# Fitting an antibody to a DUF2949 protein

The target was a small DUF2949 domain-containing protein from cyanobacteria. Its site combined helical surfaces, rich in aromatic and aliphatic side chains, with short loops offering backbone hydrogen bonds.

Target sequence: MTANRYQQLIDFLTQEVGISTESINIALKSCQQQQGPLPMILWQYGLITLEQLNEVFHWIETSFGPDETYNITINCEK

Starting antibody Fv: VH: QVQLVQSGAEVKKPGASVKVSCKASGYTITDYGLGWFRQAPGQGLEWIGDIIPLYGNTNYNEIFKGKATMTADTSTNTAYMELSSLRSEDTAVYYCSRSLQPPILDYWGQGTLVTVSS VL: DIQMTQRPDSLSASVGDRVTMSCKSSQSVPVNNNGKYLLTWYQQKPGQPPKLLIYWASTRYSGVPDRFSGSGSGTDFTFTISSLQPEDIATYYCQNGFGPSLTFGQGTKVEIK

Predicted structure:
């Protein structure tokens, strides 16, 4: 379940938002030291804008439902 | 004119909690991210976490997970940060800061001194 | 974990002097989509919050005097005050926008002789 949604998120980030896989990998390496969803980490590191971050959260909400927007555990896999 | 006005200084005993407010004026908090930082006496700055008020999403520094809780009340244009289980090493000035994109923190609150002493 | 180390811890200089300080990151500072390093410099005067001076390693924030500048790449960054003024007495912090925390250096305190 979550693995499919995770891949859809990665595809959205790379294909629709236009974020490089290198940028995503940079954020993923940092995940163990933070408690938040991958899009927040990307924004935190200046790899996406706030506008792009809100676009991603909007897409998550419309694709997976509102619970995914606020309490998403699309954190890095532990 | 953009302003972040924080609540006043607090003196707490170990084990207590404190909630610091950060009221924004001159802009709507849902248009920006907001970060929380602290600075112990004579020390540098330490990042606590960020909140995106529009969607309520948060990202915490791992060392503050379970200790800090960030919230926002969009109806009062105010963000909050609560620290629990206070210890003497939590004595610091706590800051909120506005960010469109880290590390660009263009407006800062005036700071809130929290003193934890037995 | 990312460590930001500033040098020197403190310095004293005369009005009009050129002041230089360094910020070294334990890992390469990340680059955003525009090729800019996520390295920021703040000024903090006693009893005040930090004030943004330089972002993207070398871009001056709006309203910041021309005497303040930043440079560097990779892990090594430099902040310069070309002609020190009395109002520049402060502690200067670098901040890395990379890693599990937004990591600040320990600061460089600047005083007037």
């Amino acid at each position: 379940m979550t693995a499919n949604r995770y891949q859809q998120l990665i595809d959205f980030l790379t294909q629709e938002v236009g974020i490089s896989t290198e940028s995503i990998n940079i954020a993923l390496k940092s995940c163990q030291q933070q408690q938040g969803p991958l899009p927040m980490i990307l924004w935190q590191y200046g790899l996406i804008t706030l506008e792009q971050l809100n676009e991603v959260f909007h897409w998550i909400e419309t694709s997976f439902g509102p619970d995914e927007t606020y309490n998403i555990t699309i954190n890095c896999e532990k | 004119q953009v302003q972040l006005v924080q609540s006043g200084a607090e003196v707490k005993k170990p084990g207590a909690s404190v909630k610091v407010s950060c009221k924004a004026s001159g802009y709507t908090i849902t248009d920006y991210g907001l970060g929380w930082f602290r600075q112990a006496p004579g020390q540098g700055l330490e990042w606590i976490g960020d909140i995106i008020p529009l969607y309520g999403n948060t990202n915490y520094n791992e060392i503050f997970k379970g200790k800090a809780t960030m919230t926002a009340d969009t109806s009062t244009n105010t963000a909050y940060m609560e620290l629990s289980s206070l210890r003497s090493e939590d004595t610091a000035v706590y800051y909120c800061s506005r960010s469109l994109q880290p590390p660009i923190l263009d407006y800062w609150g005036q700071g809130t001194l929290v003193t934890v002493s037995s | 974990d990312i460590q930001m180390t500033q040098r020197p811890d403190s310095l004293s200089a005369s009005v009009g002097d050129r002041v230089t300080m360094s910020c070294k990151s334990s890992q390469s500072v990340p680059v955003n989509n525009n090729g800019k390093y996520l390295l920021t410099w703040y000024q903090q005067k006693p009893g005040q919050p930090p004030k943004l001076l330089i972002y993207w390693a070398s871009t001056r924030y709006s309203g910041v005097p021309d005497r303040f500048s930043g440079s560097g790449s990779g892990t090594d960054f430099t902040f310069t005050i070309s002609s020190l003024q009395p109002e520049d007495i402060a502690t200067y912090y670098c901040q890395n926008g990379f890693g599990p925390s937004l990591t600040f250096g320990q600061g460089t305190k600047v005083e007037i002789k």

All structures and outcomes here were computed predictions, unverified by experiment. Antibody residues carry H: or L: for the heavy or light chain, target residues have no prefix, and numbering is sequential along each chain.

At the start, CDR-H2 lay over the target's Met40, Trp43, Leu53 and Phe57. CDR-H3 reached Trp43, Gln44 and the following loop, while the light chain met Tyr45.

## Around Trp43 and its neighbours

With phenylalanine in place of H:Leu100, arginine in place of L:Leu38 and alanine in place of L:Gly99, predicted affinity fell sharply. The original residues had supplied backbone hydrogen bonds to Trp43 and Tyr45, and packing against Leu50 and Tyr45. The mutant had no reliable binding orientation, leaving the culprit unknown.

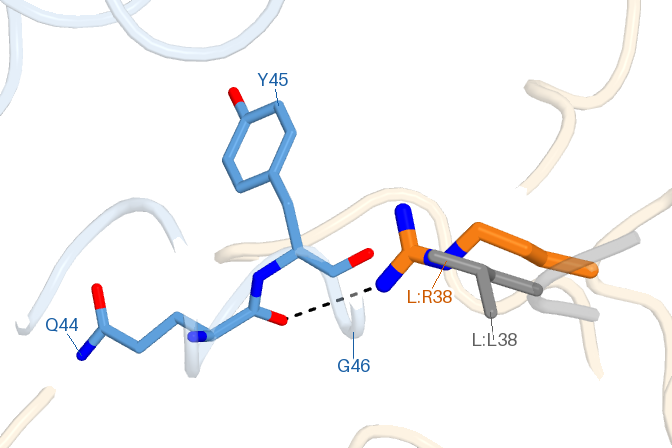
Arginine in place of L:Leu38 near Gln44, Tyr45 and Gly46, with the old side chain gray, the new one orange and target residues blue. The close-ups each come from a single predicted structure, whose polar contacts are dashed; the discussion ignores those that don't recur across predictions.

Tyrosine in place of H:Asp31, threonine in place of H:Ile52 and glutamine in place of H:Gly56 were together predicted to be very detrimental. No convincing complex formed. H:Ile52 had nestled among Met40, Trp43, Leu50 and Leu53, so a smaller, more polar residue there was one plausible cause.

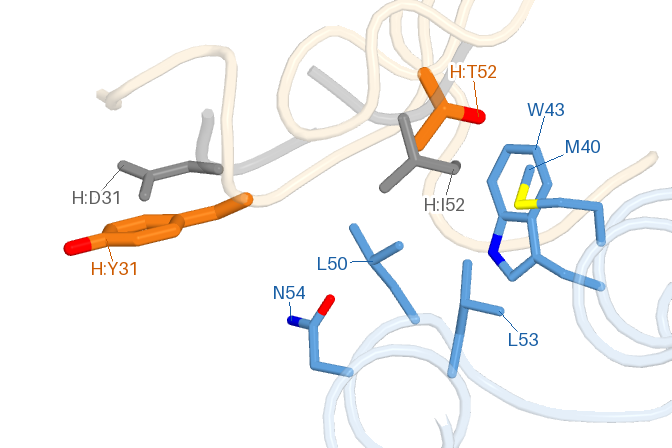
Threonine in place of H:Ile52 and tyrosine in place of H:Asp31, with Met40, Trp43, Leu50 and Leu53.

Glutamate in place of H:Leu100 produced tighter predicted binding, and this mutant became the parent sequence. The backbone hydrogen bond to Trp43 survived, while packing on Leu50 and some contacts elsewhere disappeared. These changes did not explain the gain.

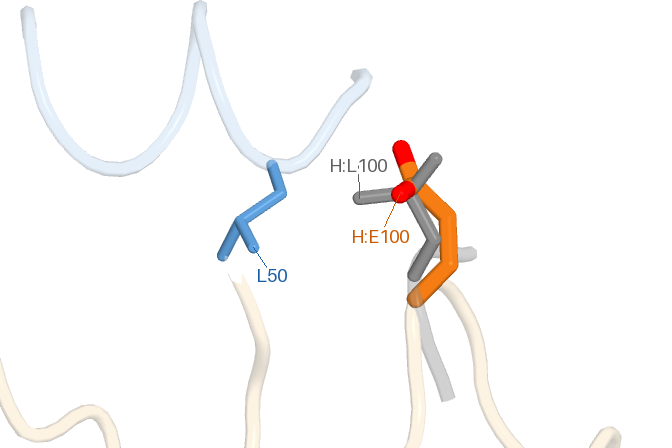
Glutamate in place of H:Leu100, beside Leu50.

## CDR-H2 and the helical face

With arginine in place of H:Leu54, modelled affinity was preserved, and the parent sequence stayed. Both side chains rested against Asn54, suggesting that this position could accommodate a positive charge.

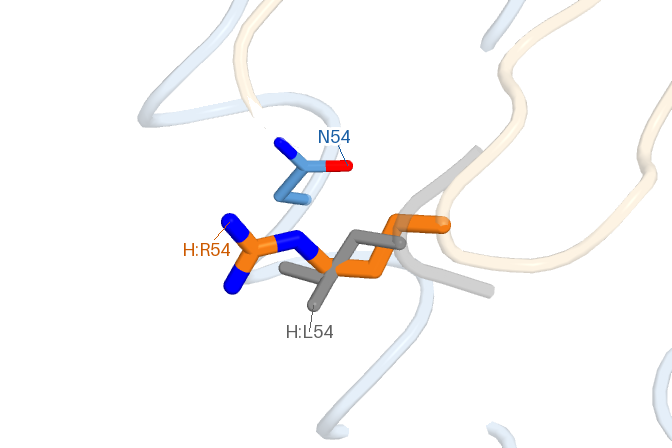
Arginine in place of H:Leu54, beside Asn54.

Lysine in place of H:Leu54, aspartate in place of H:Asn57 and arginine in place of H:Pro102 were jointly predicted to be beneficial, and all were carried forward. The arginine kept proline's contacts with Trp43 and Gln44 and donated a hydrogen bond to the Gln44 backbone, which proline cannot do. The aspartate traded Phe57 for Met40 and also bonded to Gln44, while the lysine stayed against Asn54.

The antibody shifted, too. H:Tyr55 gained packing on Met40 and Leu53 and a hydrogen bond to Asn54, while H:Ile52 left Leu50 and Leu53, and H:Glu100 lost its bond to Trp43. No single mutation could take the credit.

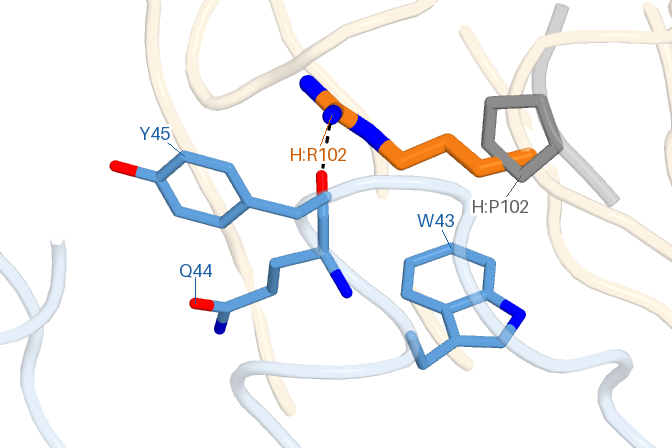
Arginine in place of H:Pro102 near Trp43, Gln44 and Tyr45, with the old binder overlaid on the new pose.

Aspartate in place of H:Gly56 gave computed binding equivalent to the parent sequence and was not kept. Neither residue made lasting contact with the target.

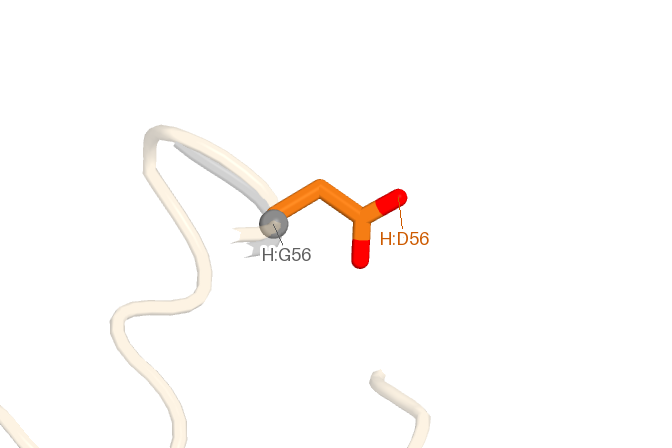
Aspartate in place of H:Gly56, with no target residue near enough to draw.

With asparagine in place of H:Asp57, arginine in place of L:Pro30 and glycine in place of L:Pro100, expected affinity held steady, leaving the parent sequence unchanged. The arginine reached Tyr45, perhaps offsetting the loss of aspartate's bond to Gln44 and proline's packing on Gln34 and Tyr45.

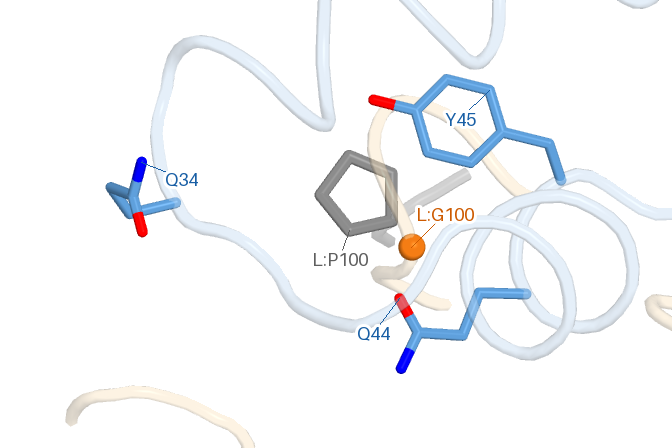
Glycine in place of L:Pro100, near Gln34, Gln44 and Tyr45.

Phenylalanine in place of H:Tyr55 was predicted to be detrimental to binding. The ring still lay against Met40, Leu53 and Phe57, but the hydrogen bond to Asn54 vanished. Since these residues differ only by a hydroxyl, that bond probably mattered.

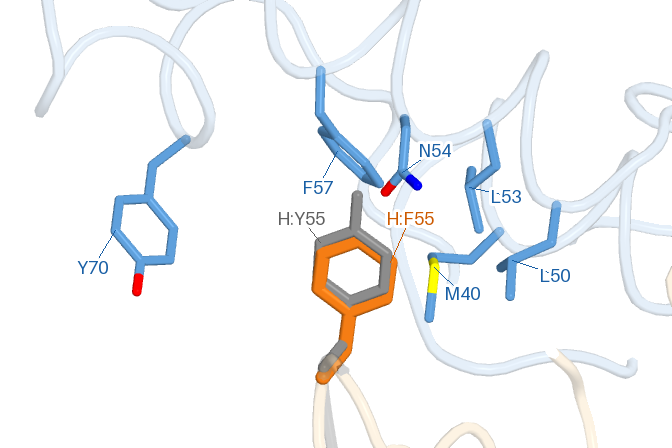
Phenylalanine in place of H:Tyr55, among Met40, Leu53, Asn54 and Phe57.

Serine in place of H:Lys54, methionine in place of H:Gln101 and phenylalanine in place of L:Leu38 produced looser modelled binding. Methionine and phenylalanine added packing along the target's loop, but glutamine's hydrogen bond to the Gly46 backbone was gone, and serine lost touch with Asn54. The extra nonpolar contact apparently did not compensate.

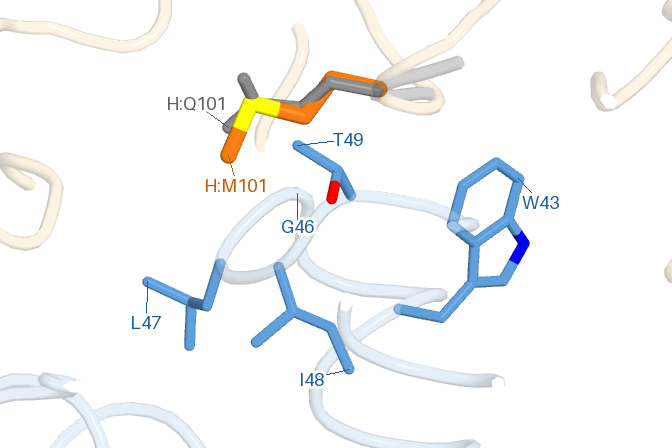
Methionine in place of H:Gln101, beside Trp43 and the loop from Gly46 to Thr49.

With glutamate in place of H:Tyr55, predicted affinity plunged, and no dependable pose emerged. Whereas phenylalanine had retained the ring, glutamate removed it and offered a charge to Met40, Leu53 and Phe57, likely a poor match for that oily patch.

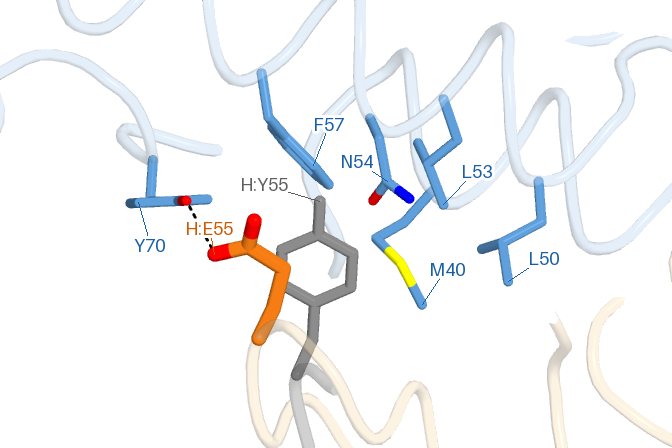
Glutamate in place of H:Tyr55, among Met40, Leu53, Asn54 and Phe57.

## The heavy chain at Gln44

Asparagine in place of H:Asp57, this time alone, was predicted to be neutral and was not adopted. Contact with Met40 remained while the hydrogen bond to Gln44 went, suggesting that this bond contributed little.

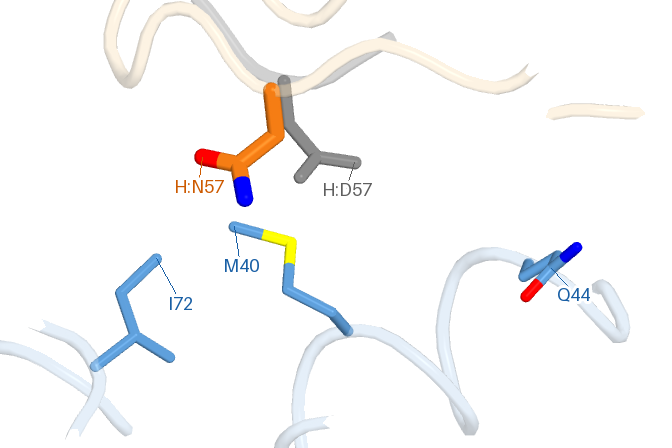
Asparagine in place of H:Asp57, near Met40, Gln44 and Ile72.

Asparagine in place of H:Asp57, glycine in place of H:Gln101 and isoleucine in place of H:Arg102 produced far looser computed binding, with no trustworthy pose. Because the asparagine was harmless alone, suspicion fell on the CDR-H3 pair, whose replacement side chains could not bond to the backbone of Gly46 or Gln44.

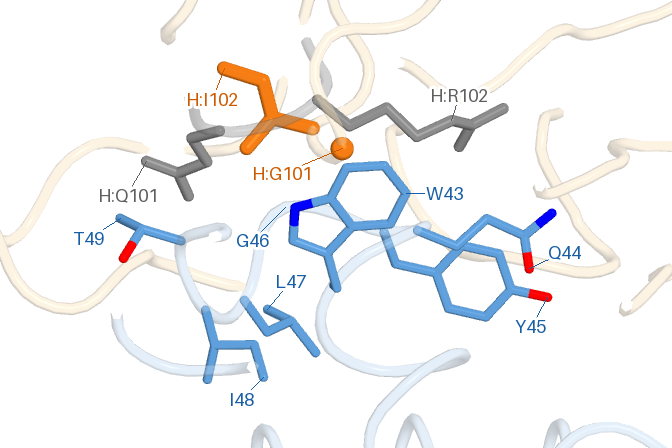
Isoleucine in place of H:Arg102 and glycine in place of H:Gln101, along Trp43 to Thr49.

With tyrosine in place of H:Asp31, phenylalanine in place of H:Tyr55 and valine in place of H:Arg102, expected affinity dropped steeply. The antibody could not be placed with confidence. Removing the H:Tyr55 hydroxyl had already been costly; losing arginine's bond to Gln44, or enlarging a residue that had only grazed Leu50, may have deepened the loss.

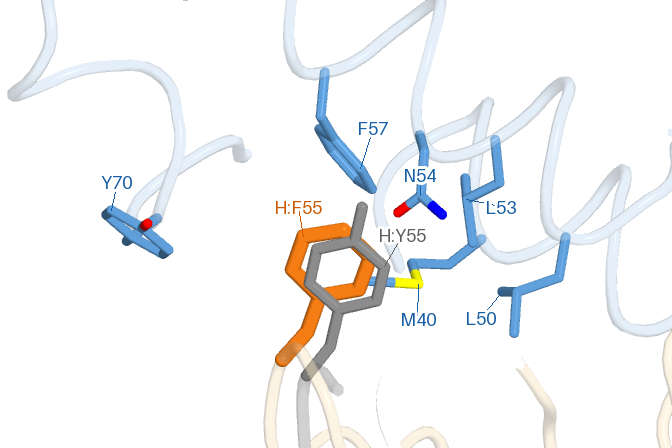
Phenylalanine in place of H:Tyr55, with Met40, Leu50, Leu53, Asn54 and Phe57.

## The light chain at Tyr45

Leucine in place of L:Gly97 was predicted to be beneficial and joined the parent sequence. Glycine had only brushed Tyr45, whereas leucine packed against it, plausibly giving the ring a better hydrophobic partner. Nearby, L:Phe98 released Ile26 and Tyr45, L:Asn33 gained hydrogen bonds to Ser20 and the Gly18 backbone, and H:Gln101 reached Ile48, so some benefit may have been indirect.

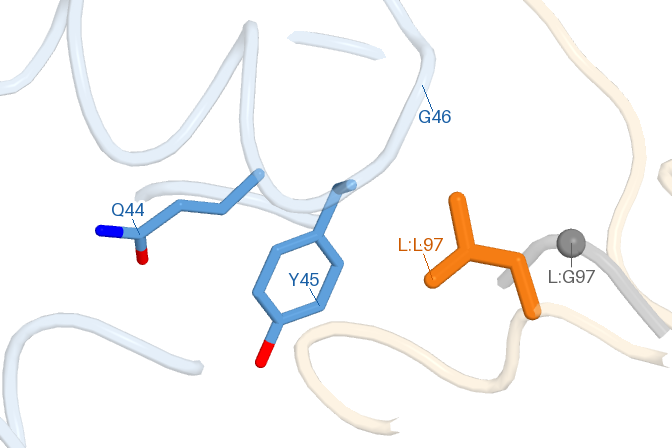
Leucine in place of L:Gly97, near Gln44, Tyr45 and Gly46.

Alanine in place of H:Gly33, phenylalanine in place of H:Leu105 and glycine in place of L:Pro100 gave equivalent predicted binding and were left behind. Alanine added packing on Trp43 as glycine gave it up on Tyr45, possibly an even trade. Neither residue at H:105 engaged the target steadily.

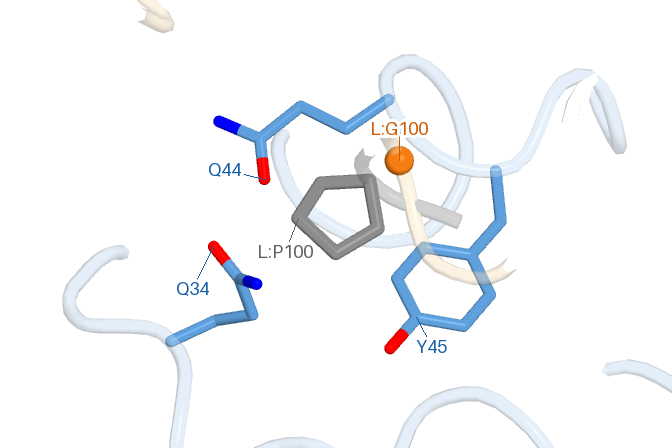
Glycine in place of L:Pro100, with Gln34, Gln44 and Tyr45.

With leucine in place of H:Lys54, phenylalanine in place of L:Leu38 and glycine in place of L:Leu97, modelled affinity declined. Contact faded between H:54 and Asn54, and between L:97 and Tyr45, although the new phenylalanine met Gly46 and Leu47 and L:Phe98 recovered its old partners. This fitted a useful role for L:Leu97 without isolating it.

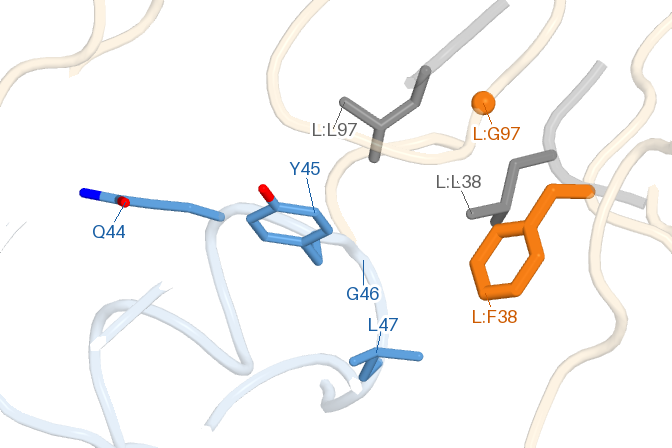
Phenylalanine in place of L:Leu38 and glycine in place of L:Leu97, along Gln44 to Leu47.

## The whole interface

The best design carried H:Lys54, H:Asp57, H:Glu100, H:Arg102 and L:Leu97. It was predicted to bind far better than the start, with moderate confidence in its interface.

Final sequence: VH: QVQLVQSGAEVKKPGASVKVSCKASGYTITDYGLGWFRQAPGQGLEWIGDIIPKYGDTNYNEIFKGKATMTADTSTNTAYMELSSLRSEDTAVYYCSRSEQRPILDYWGQGTLVTVSS VL: DIQMTQRPDSLSASVGDRVTMSCKSSQSVPVNNNGKYLLTWYQQKPGQPPKLLIYWASTRYSGVPDRFSGSGSGTDFTFTISSLQPEDIATYYCQNLFGPSLTFGQGTKVEIK

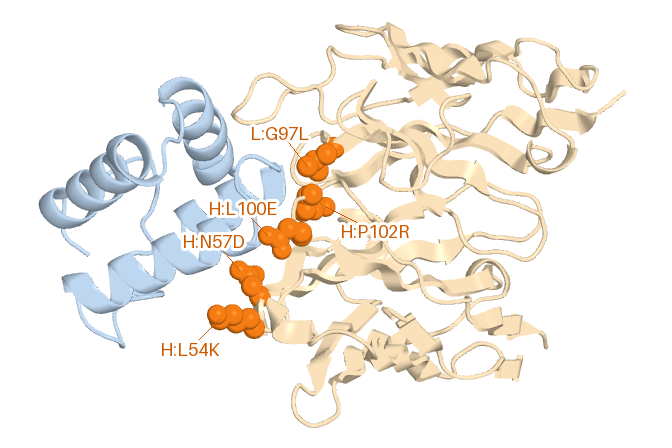
The final complex, with the target pale blue, the binder pale orange and side chains that differ from the start as orange spheres.

On the helices, the predictions favored tyrosine at H:55, with its ring on the hydrophobic patch and its hydroxyl at Asn54, alongside the retained H:Ile52 on Met40 and Trp43. In CDR-H3, they favored designs with long hydrogen-bond donors, H:Gln101 and H:Arg102, reaching the target's backbone. Glutamate was preferred to leucine at H:100, where it ended up bonded to the backbone of Leu50 and Glu51 despite the latter's like charge. In the light chain, they favored leucine at L:97 against Tyr45, accompanied by polar contacts from L:Asn33 around Ser20.

There was more latitude at H:56, between aspartate and asparagine at H:57, and between leucine and arginine at H:54. The predictions argued against removing the hydroxyl or ring of H:Tyr55 and, on the evidence of combined mutations only, against a small polar residue at H:52, phenylalanine at L:38, or nonpolar replacements for H:Gln101 and H:Arg102.